Q: Which surface of Avd, a bacterial diversity-generating retroelement protein, does this nanobody cover?

The target is: MAASTTQAVPKLYDVILWLMGRVEKFPRSQKFTLGDRIVNISLDILDLLIEATYTRDRLALLRKANVQLEKLRYLIRICHDLKLLSAKQYAYVSNEINEAGKLLGGWIRSQSSSS

The starting binder is: QVQLVESGGGLVQAGGSLRLSCAASGYTSGILLMGWYRQAPGKERELVAGILYSAPYTYYADSVKGRFTISRDNAKNTVYLQMNSLKPEDTAVYYCAAYAKGKRYIEYWGQGTQVTVSS

Backbone model:
């Protein structure tokens, strides 16, 4: 099954790049702590999903990416609580992460065996 | 270690075009993502465009969509930023960045290249 049949990768790529741009504007007190954590988790997700597109037995990679996405959700909530994101920015990124999570969840279900 | 060398900056009239290049060397097999940032005088640095190293995904900031195009030549380990319809507000130092994984992702930066757009 072709790597191009899933929309989770392009969705997360767009969200993650948007986040990296936003992190660049964080005050120094959060940029090299919370911001660095967000960037690293985000890039780990992308790396896992790209590897998954070229791996036949991909379920473990997808589940690991899903755990990292959950961690990212909590980090984004912290950004909102610390006022590092405006109300509009938080609403946007939360919606996009939720949609990406649905796509990733669908991909995981399509790969799960009924053995 | 990744080394990044930018070129192609300069002075240009509003409405003109420039093409920036960023050549990567060293540990290039670990690069996941490359991109261009810019920093105007008195402003914070901002992400302008990004490109995945091994897949055809690009990203553009809203302020440059439709005018700038990022591309790559993996055989040369080089990323390009084609900048068209330049405006005075595009005046900035442009930095190439690469994100490569060792134990964790590390940000590598070029020296920067000045782009000046005059009216």
């Amino acid at each position: 099954m072709a790597a191009s049949t899933t929309q989770a990768v392009p969705k997360l790529y767009d969200v993650i790049l948007w986040l990296m741009g936003r992190v660049e504007k964080f005050p120094r007190s959060q940029k090299f702590t919370l911001g660095d954590r967000i960037v690293n988790i985000s890039l780990d997700i992308l790396d896992l999903l790209i590897e998954a597109t070229y791996t036949r037995d991909r379920l473990a990679l997808l589940r690991k990416a899903n755990v990292q996405l959950e961690k990212l959700r909590y980090l984004i909530r912290i950004c909102h609580d610390l006022k590092l994101l405006s109300a509009k920015q938080y609403a946007y990124v939360s919606n996009e992460i939720n949609e990406a999570g649905k796509l990733l969840g669908g991909w995981i279900r399509s790969q799960s065996s009924s053995s | 270690q990744v080394q990044l060398v930018e070129s192609g900056g300069g002075l240009v009239q509003a409405g003109g075009s420039l093409r920036l290049s960023c050549a990567a060397s060293g540990y290039t097999s670990g690069i996941l993502l490359m991109g261009w940032y810019r920093q105007a005088p008195g402003k914070e640095r901002e992400l302008v465009a990004g490109i995945l190293y091994s897949a055809p995904y690009t990203y553009y900031a809203d302020s440059v969509k439709g005018r700038f195009t990022i591309s790559r030549d993996n055989a040369k380990n080089t990323v390009y930023l084609q900048m068209n319809s330049l405006k005075p507000e595009d005046t900035a130092v442009y930095y190439c960045a690469a994100y490569a994984k060792g134990k964790r992702y590390i940000e590598y930066w070029g020296q920067g290249t000045q782009v000046t757009v005059s009216s």

A: It covers a helical face where target residues Y13, L17, M20, L43 and I50 form a hydrophobic patch, bordered by acidic E24, D44 and D47. Every structure here, like every gain, loss or tie, is a computational estimate rather than a measurement. Each step makes replacements in the parent, the best binder so far.

Q: Would Y57→H with Y59→F hurt how the binder sticks?

A: Yes, it's predicted to hurt. In CDR2, the smaller histidine loses target V9, while phenylalanine loses target W18 and a backbone hydrogen bond to target Y13. Either replacement could be responsible.

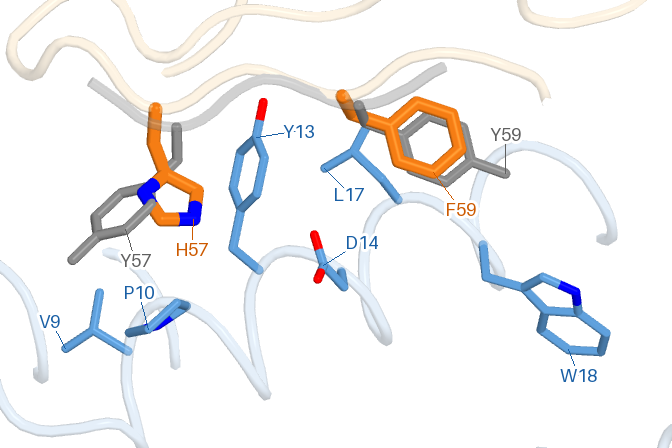
Y57→H and Y59→F, with old side chains gray and new ones orange, beside target V9, Y13 and W18 in blue. These views use one predicted model apiece and draw its polar contacts as dashes; the discussion ignores those that don't recur across predictions.

Q: Is Y53→R with S54→A worth pursuing?

A: Yes, it should bind better, and it becomes the parent. Binder position 53 has no lasting contact either way. Serine only grazes target I50 and Y54, whereas alanine makes a backbone hydrogen bond to that tyrosine, perhaps because the loop sits differently.

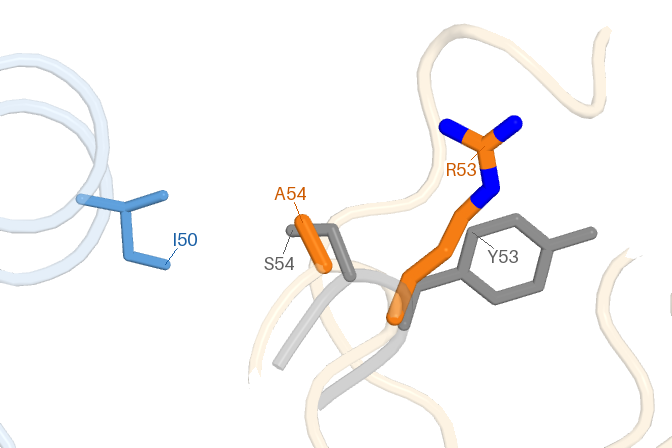
Y53→R and S54→A, shown with target I50.

Q: I'm curious whether L52→H with A54→L holds the target more firmly.

A: No, far less firmly, by prediction. Histidine keeps target Y13 and I50 and adds L46, but puts a polar ring in hydrophobic surroundings. Leucine loses the backbone bond to target Y54, and binder Y105 loses its hydrogen bond to target D47.

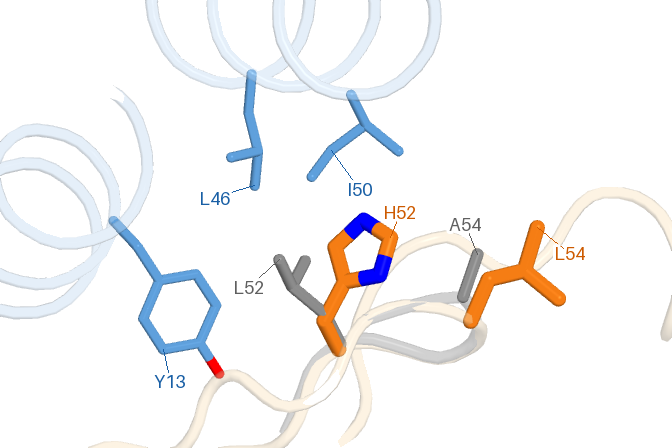
L52→H and A54→L with target Y13, L46 and I50.

Q: Would Y57→T with R104→K weaken binding?

A: Yes, a large loss is predicted. Threonine gives up target V9 and the backbone bond to target Y13. In CDR3, lysine keeps arginine's charge but loses its salt bridge to target D36 and only brushes target N40.

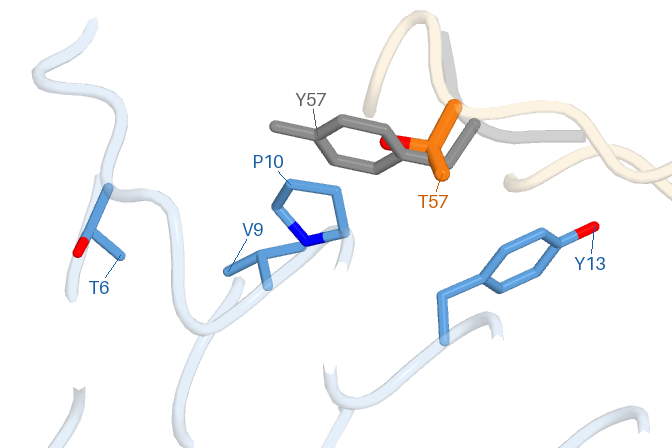
Y57→T with target T6, V9, P10 and Y13.

Q: Does A55→L with Y105→W deserve following up?

A: Yes, modelled binding improves, and both carry forward. Leucine rests against target I50 and Y54, where alanine has no stable contact. Tryptophan spreads across target N40, L43, D44 and D47, hydrogen bonding to D44 in place of N40 and D47. The added packing plausibly outweighs binder R104's lost salt bridge to target D36.

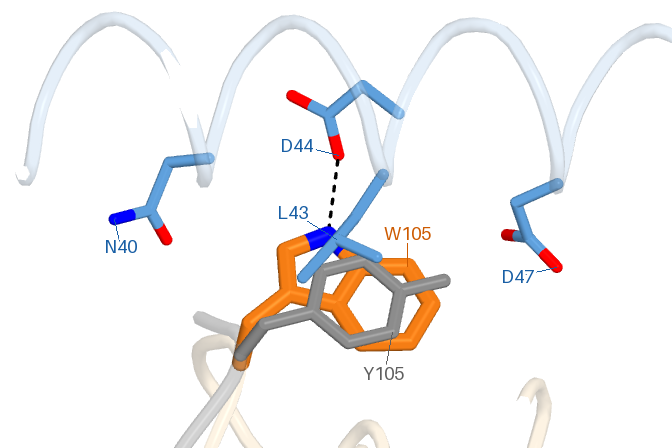
Y105→W with target N40, L43, D44 and D47.

Q: Does I51→M with A54→Y give a firmer hold than this parent?

A: No, a weaker one is expected. Both positions keep their backbone bonds, to target Y13 and Y54 respectively. Elsewhere, binder L33 and W105 lose packing against target Y13 and D44, so the replacements may shift the fit.

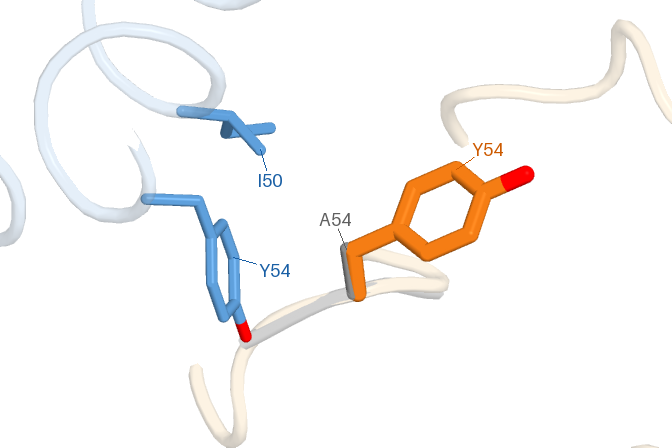
Binder A54→Y with target I50 and Y54.

Q: Would G30→S with A54→S do harm?

A: No, likely no real effect, and the parent stays. Binder position 30 remains without a regular contact, and serine preserves alanine's backbone bond to target Y54, so that bond doesn't require alanine.

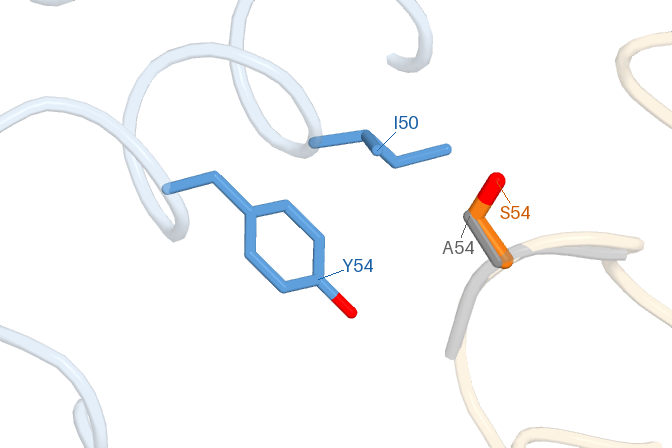
A54→S with target I50 and Y54.

Q: Is the variant with Y57→E and Y99→V worth pursuing?

A: No, it's predicted to bind far worse. Glutamate loses target V9, and valine keeps target L43 but loses M20. Removing two aromatic rings probably leaves the hydrophobic face less well covered.

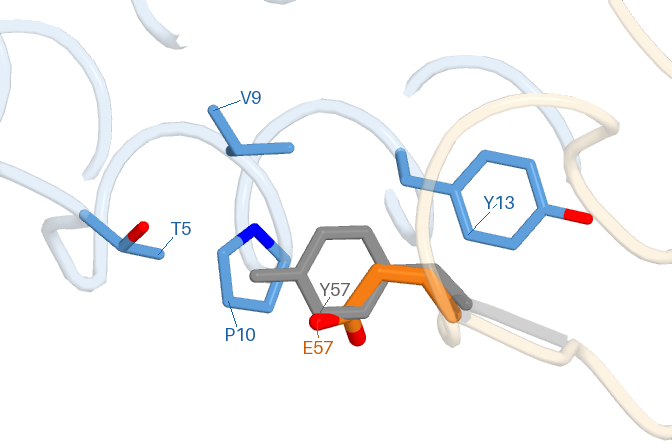
Y57→E with target T5, V9, P10 and Y13.

Q: I wonder whether G30→S with L55→G tightens the grip.

A: No, the computed grip is much looser. Serine again adds no contact. Glycine loses leucine's packing against target I50 and Y54, while binder A54 loses its backbone bond and binder L32 leaves target L43 and I50. Leucine may therefore also brace its neighbours.

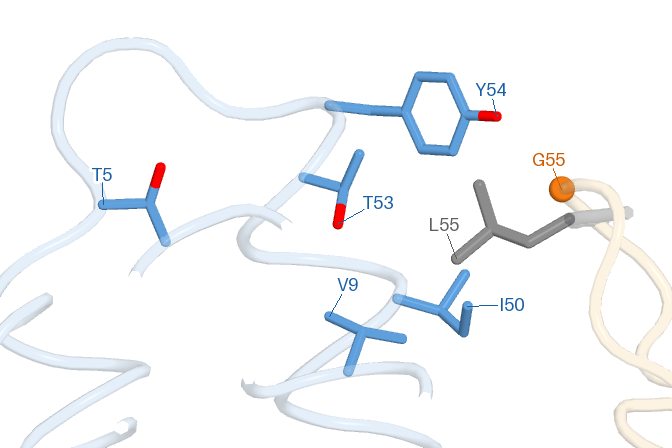
L55→G with target V9, I50, T53 and Y54.

Q: Would T58→L with W105→G hurt?

A: Yes, it's predicted to hurt badly. The variant can't be placed reliably on the target, so its contacts are unknown. Threonine only skims target Y13 and D14, making the loss of tryptophan's broad packing the likelier cause, though that isn't isolated.

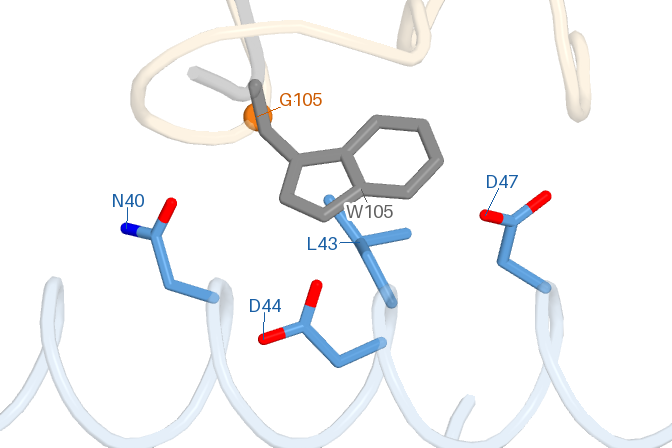
W105→G, overlaid on the parent's pose, with target N40, L43, D44 and D47.

Q: Is G30→S with E107→R worth taking further?

A: Yes, it should bind better, and it becomes the parent. Glutamate puts a negative charge near target E24, whereas arginine forms a salt bridge with it. Serine still has no steady contact, so the charge reversal is the likelier explanation, though it isn't tried alone.

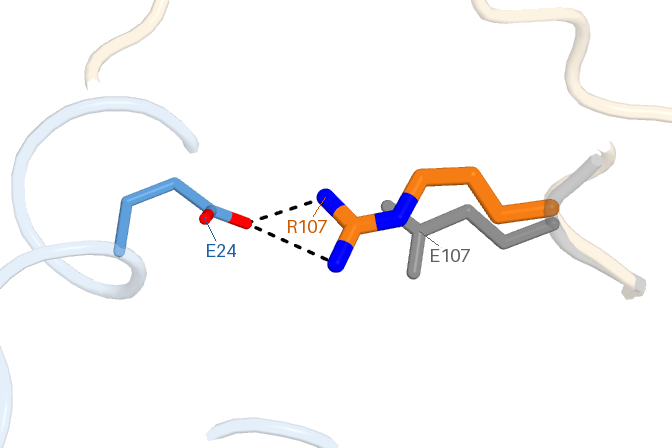
E107→R with target E24.

Q: Does L55→G with T58→K leave the target more firmly bound?

A: No, less firmly in the prediction. Lysine, like threonine, hardly reaches target Y13 and D14. Glycine again loses the packing against target I50 and Y54, and binder A54's backbone bond goes too.

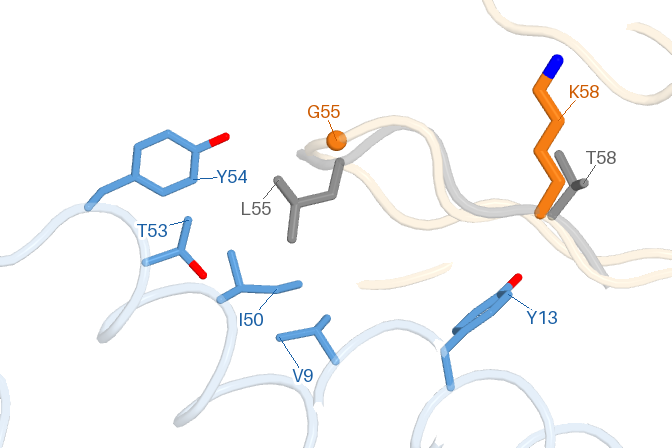
L55→G and T58→K with target Y13, I50 and Y54.

Q: Would G50→F with L52→D impair binding?

A: No, little change is expected, and neither is kept. Phenylalanine adds packing against target L17, while aspartate keeps target Y13 but loses I50. Binder L33 also loses target L17 and M20. Gains and losses may cancel, but the contacts don't explain why a charge is tolerated here.

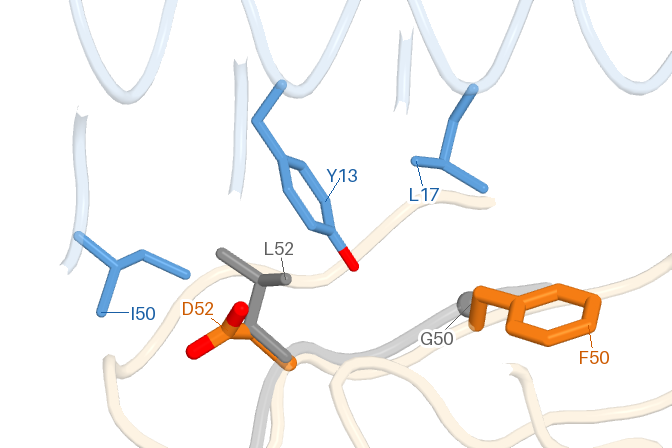
G50→F and L52→D with target Y13, L17 and I50.

Q: Does L32→G with T58→A merit pursuing?

A: No, modelled binding is worse. Binder position 58 stays marginal, while glycine in CDR1 loses leucine's contacts with target L43 and I50, probably uncovering part of the hydrophobic patch.

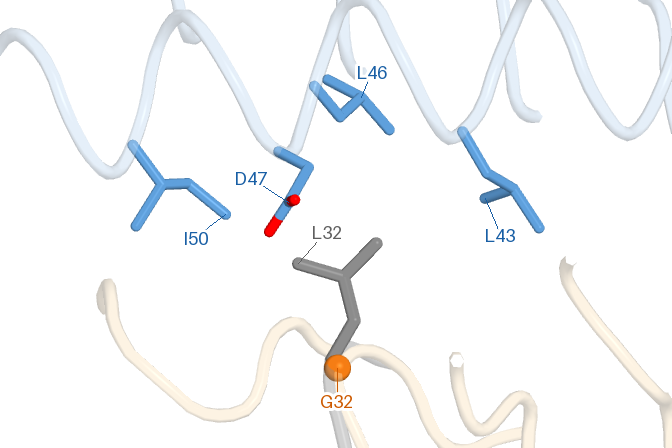
L32→G with target L43, L46, D47 and I50.

Q: I'm curious whether T28→I with A54→V holds more firmly.

A: No, it should hold about as firmly, so the parent stands. Neither residue at binder position 28 engages the target consistently. Valine keeps the backbone bond to target Y54 and adds contact with target I50, without evident benefit.

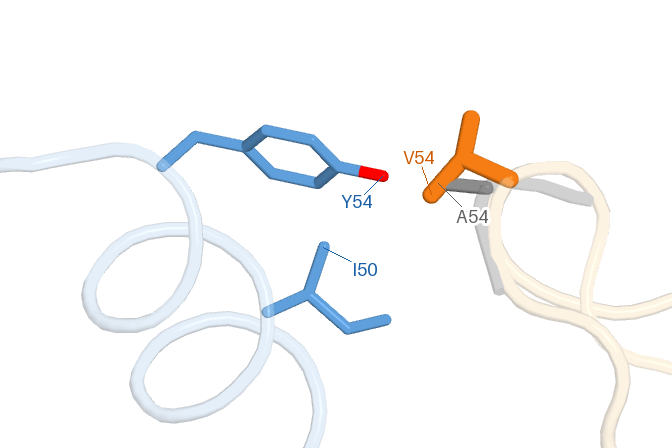
A54→V with target I50 and Y54.

Q: Would L52→F with Y57→D hurt?

A: Yes, the predicted loss is large. Phenylalanine adds target L46, but binder L33 comes away from target L17 and M20. Aspartate loses the backbone bond to target Y13 and, like histidine, threonine and glutamate there, misses target V9.

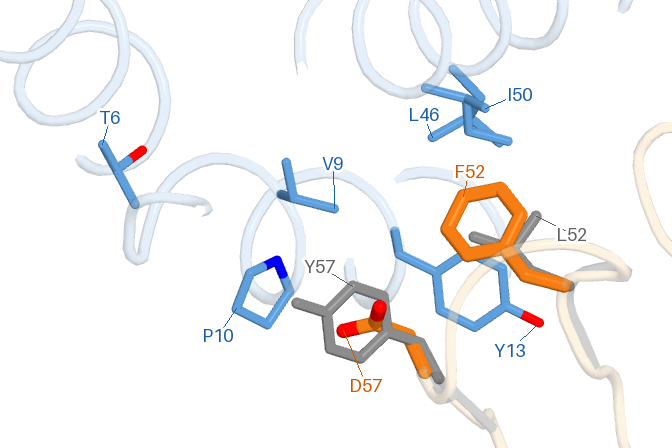
L52→F and Y57→D with target V9, Y13, L46 and I50.

Q: Is L32→A with L52→I worth following up?

A: No, it's expected to bind worse. Isoleucine retains target Y13 and I50 and adds L46. Alanine, like glycine in its place, seems too short to reach target L43 and I50.

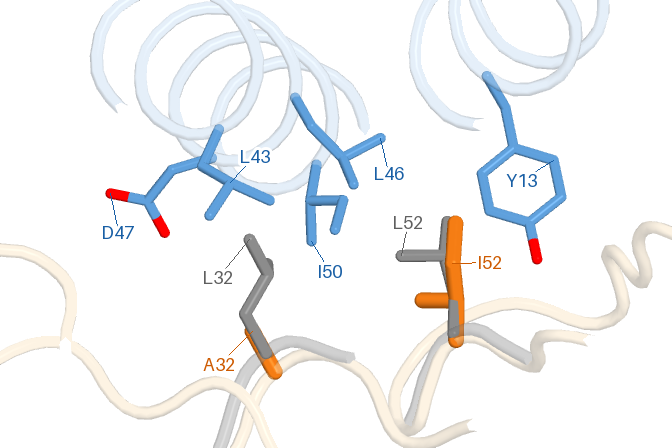
L32→A and L52→I with target Y13, L43, L46 and I50.

Q: Does L55→V with R107→Y grip more firmly than the parent?

A: No, the computed grip is weaker. The shorter valine keeps target Y54 but loses I50. Tyrosine lies against target V39 but gives up the salt bridge to target E24.

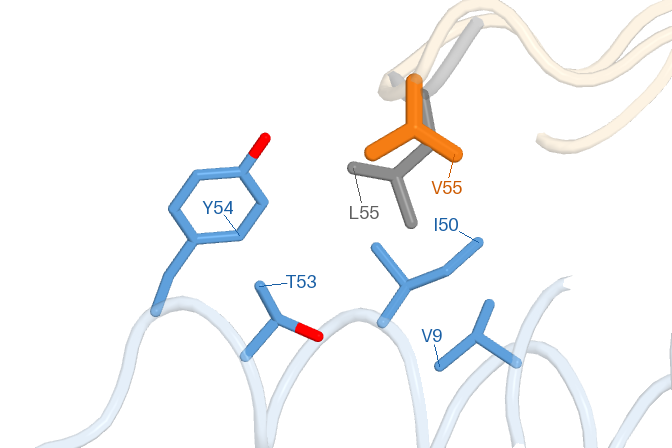
L55→V with target V9, I50, T53 and Y54.

Q: Which design comes out best overall?

A: The one carrying G30→S, Y53→R, S54→A, A55→L, Y105→W and E107→R. It is predicted to bind far better than the start, with a confidently modelled interface.

Its sequence is: QVQLVESGGGLVQAGGSLRLSCAASGYTSSILLMGWYRQAPGKERELVAGILRALPYTYYADSVKGRFTISRDNAKNTVYLQMNSLKPEDTAVYYCAAYAKGKRWIRYWGQGTQVTVSS

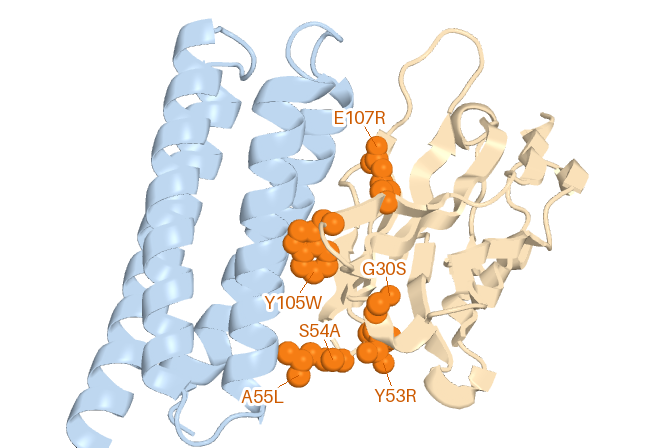
The whole final complex, with the target pale blue, the binder pale orange and side chains that differ from the start as orange spheres.

Q: What does this target want from a binder?

A: The predictions favor broad coverage of the hydrophobic face, although paired replacements make each position's role an inference. That means leucine at binder position 32 for target L43 and I50, and at 55 for target I50 and Y54. It also means large aromatics: binder Y57 on target V9, P10 and Y13, binder Y59 on target Y13, L17 and W18, binder Y99 on target M20 and L43, and binder W105 on target N40, L43 and D47.

Along the acidic border they favor positive charge, with binder R107 meeting target E24 and binder K101 meeting target D44 and D47. Binder position 54 accepts alanine, serine or valine, while variants with leucine or tyrosine there fare worse. The predictions argue against shortening the binder's contacting leucines at 32 and 55, replacing its Y57, stripping the ring from its position 105, or facing target E24 with another acid.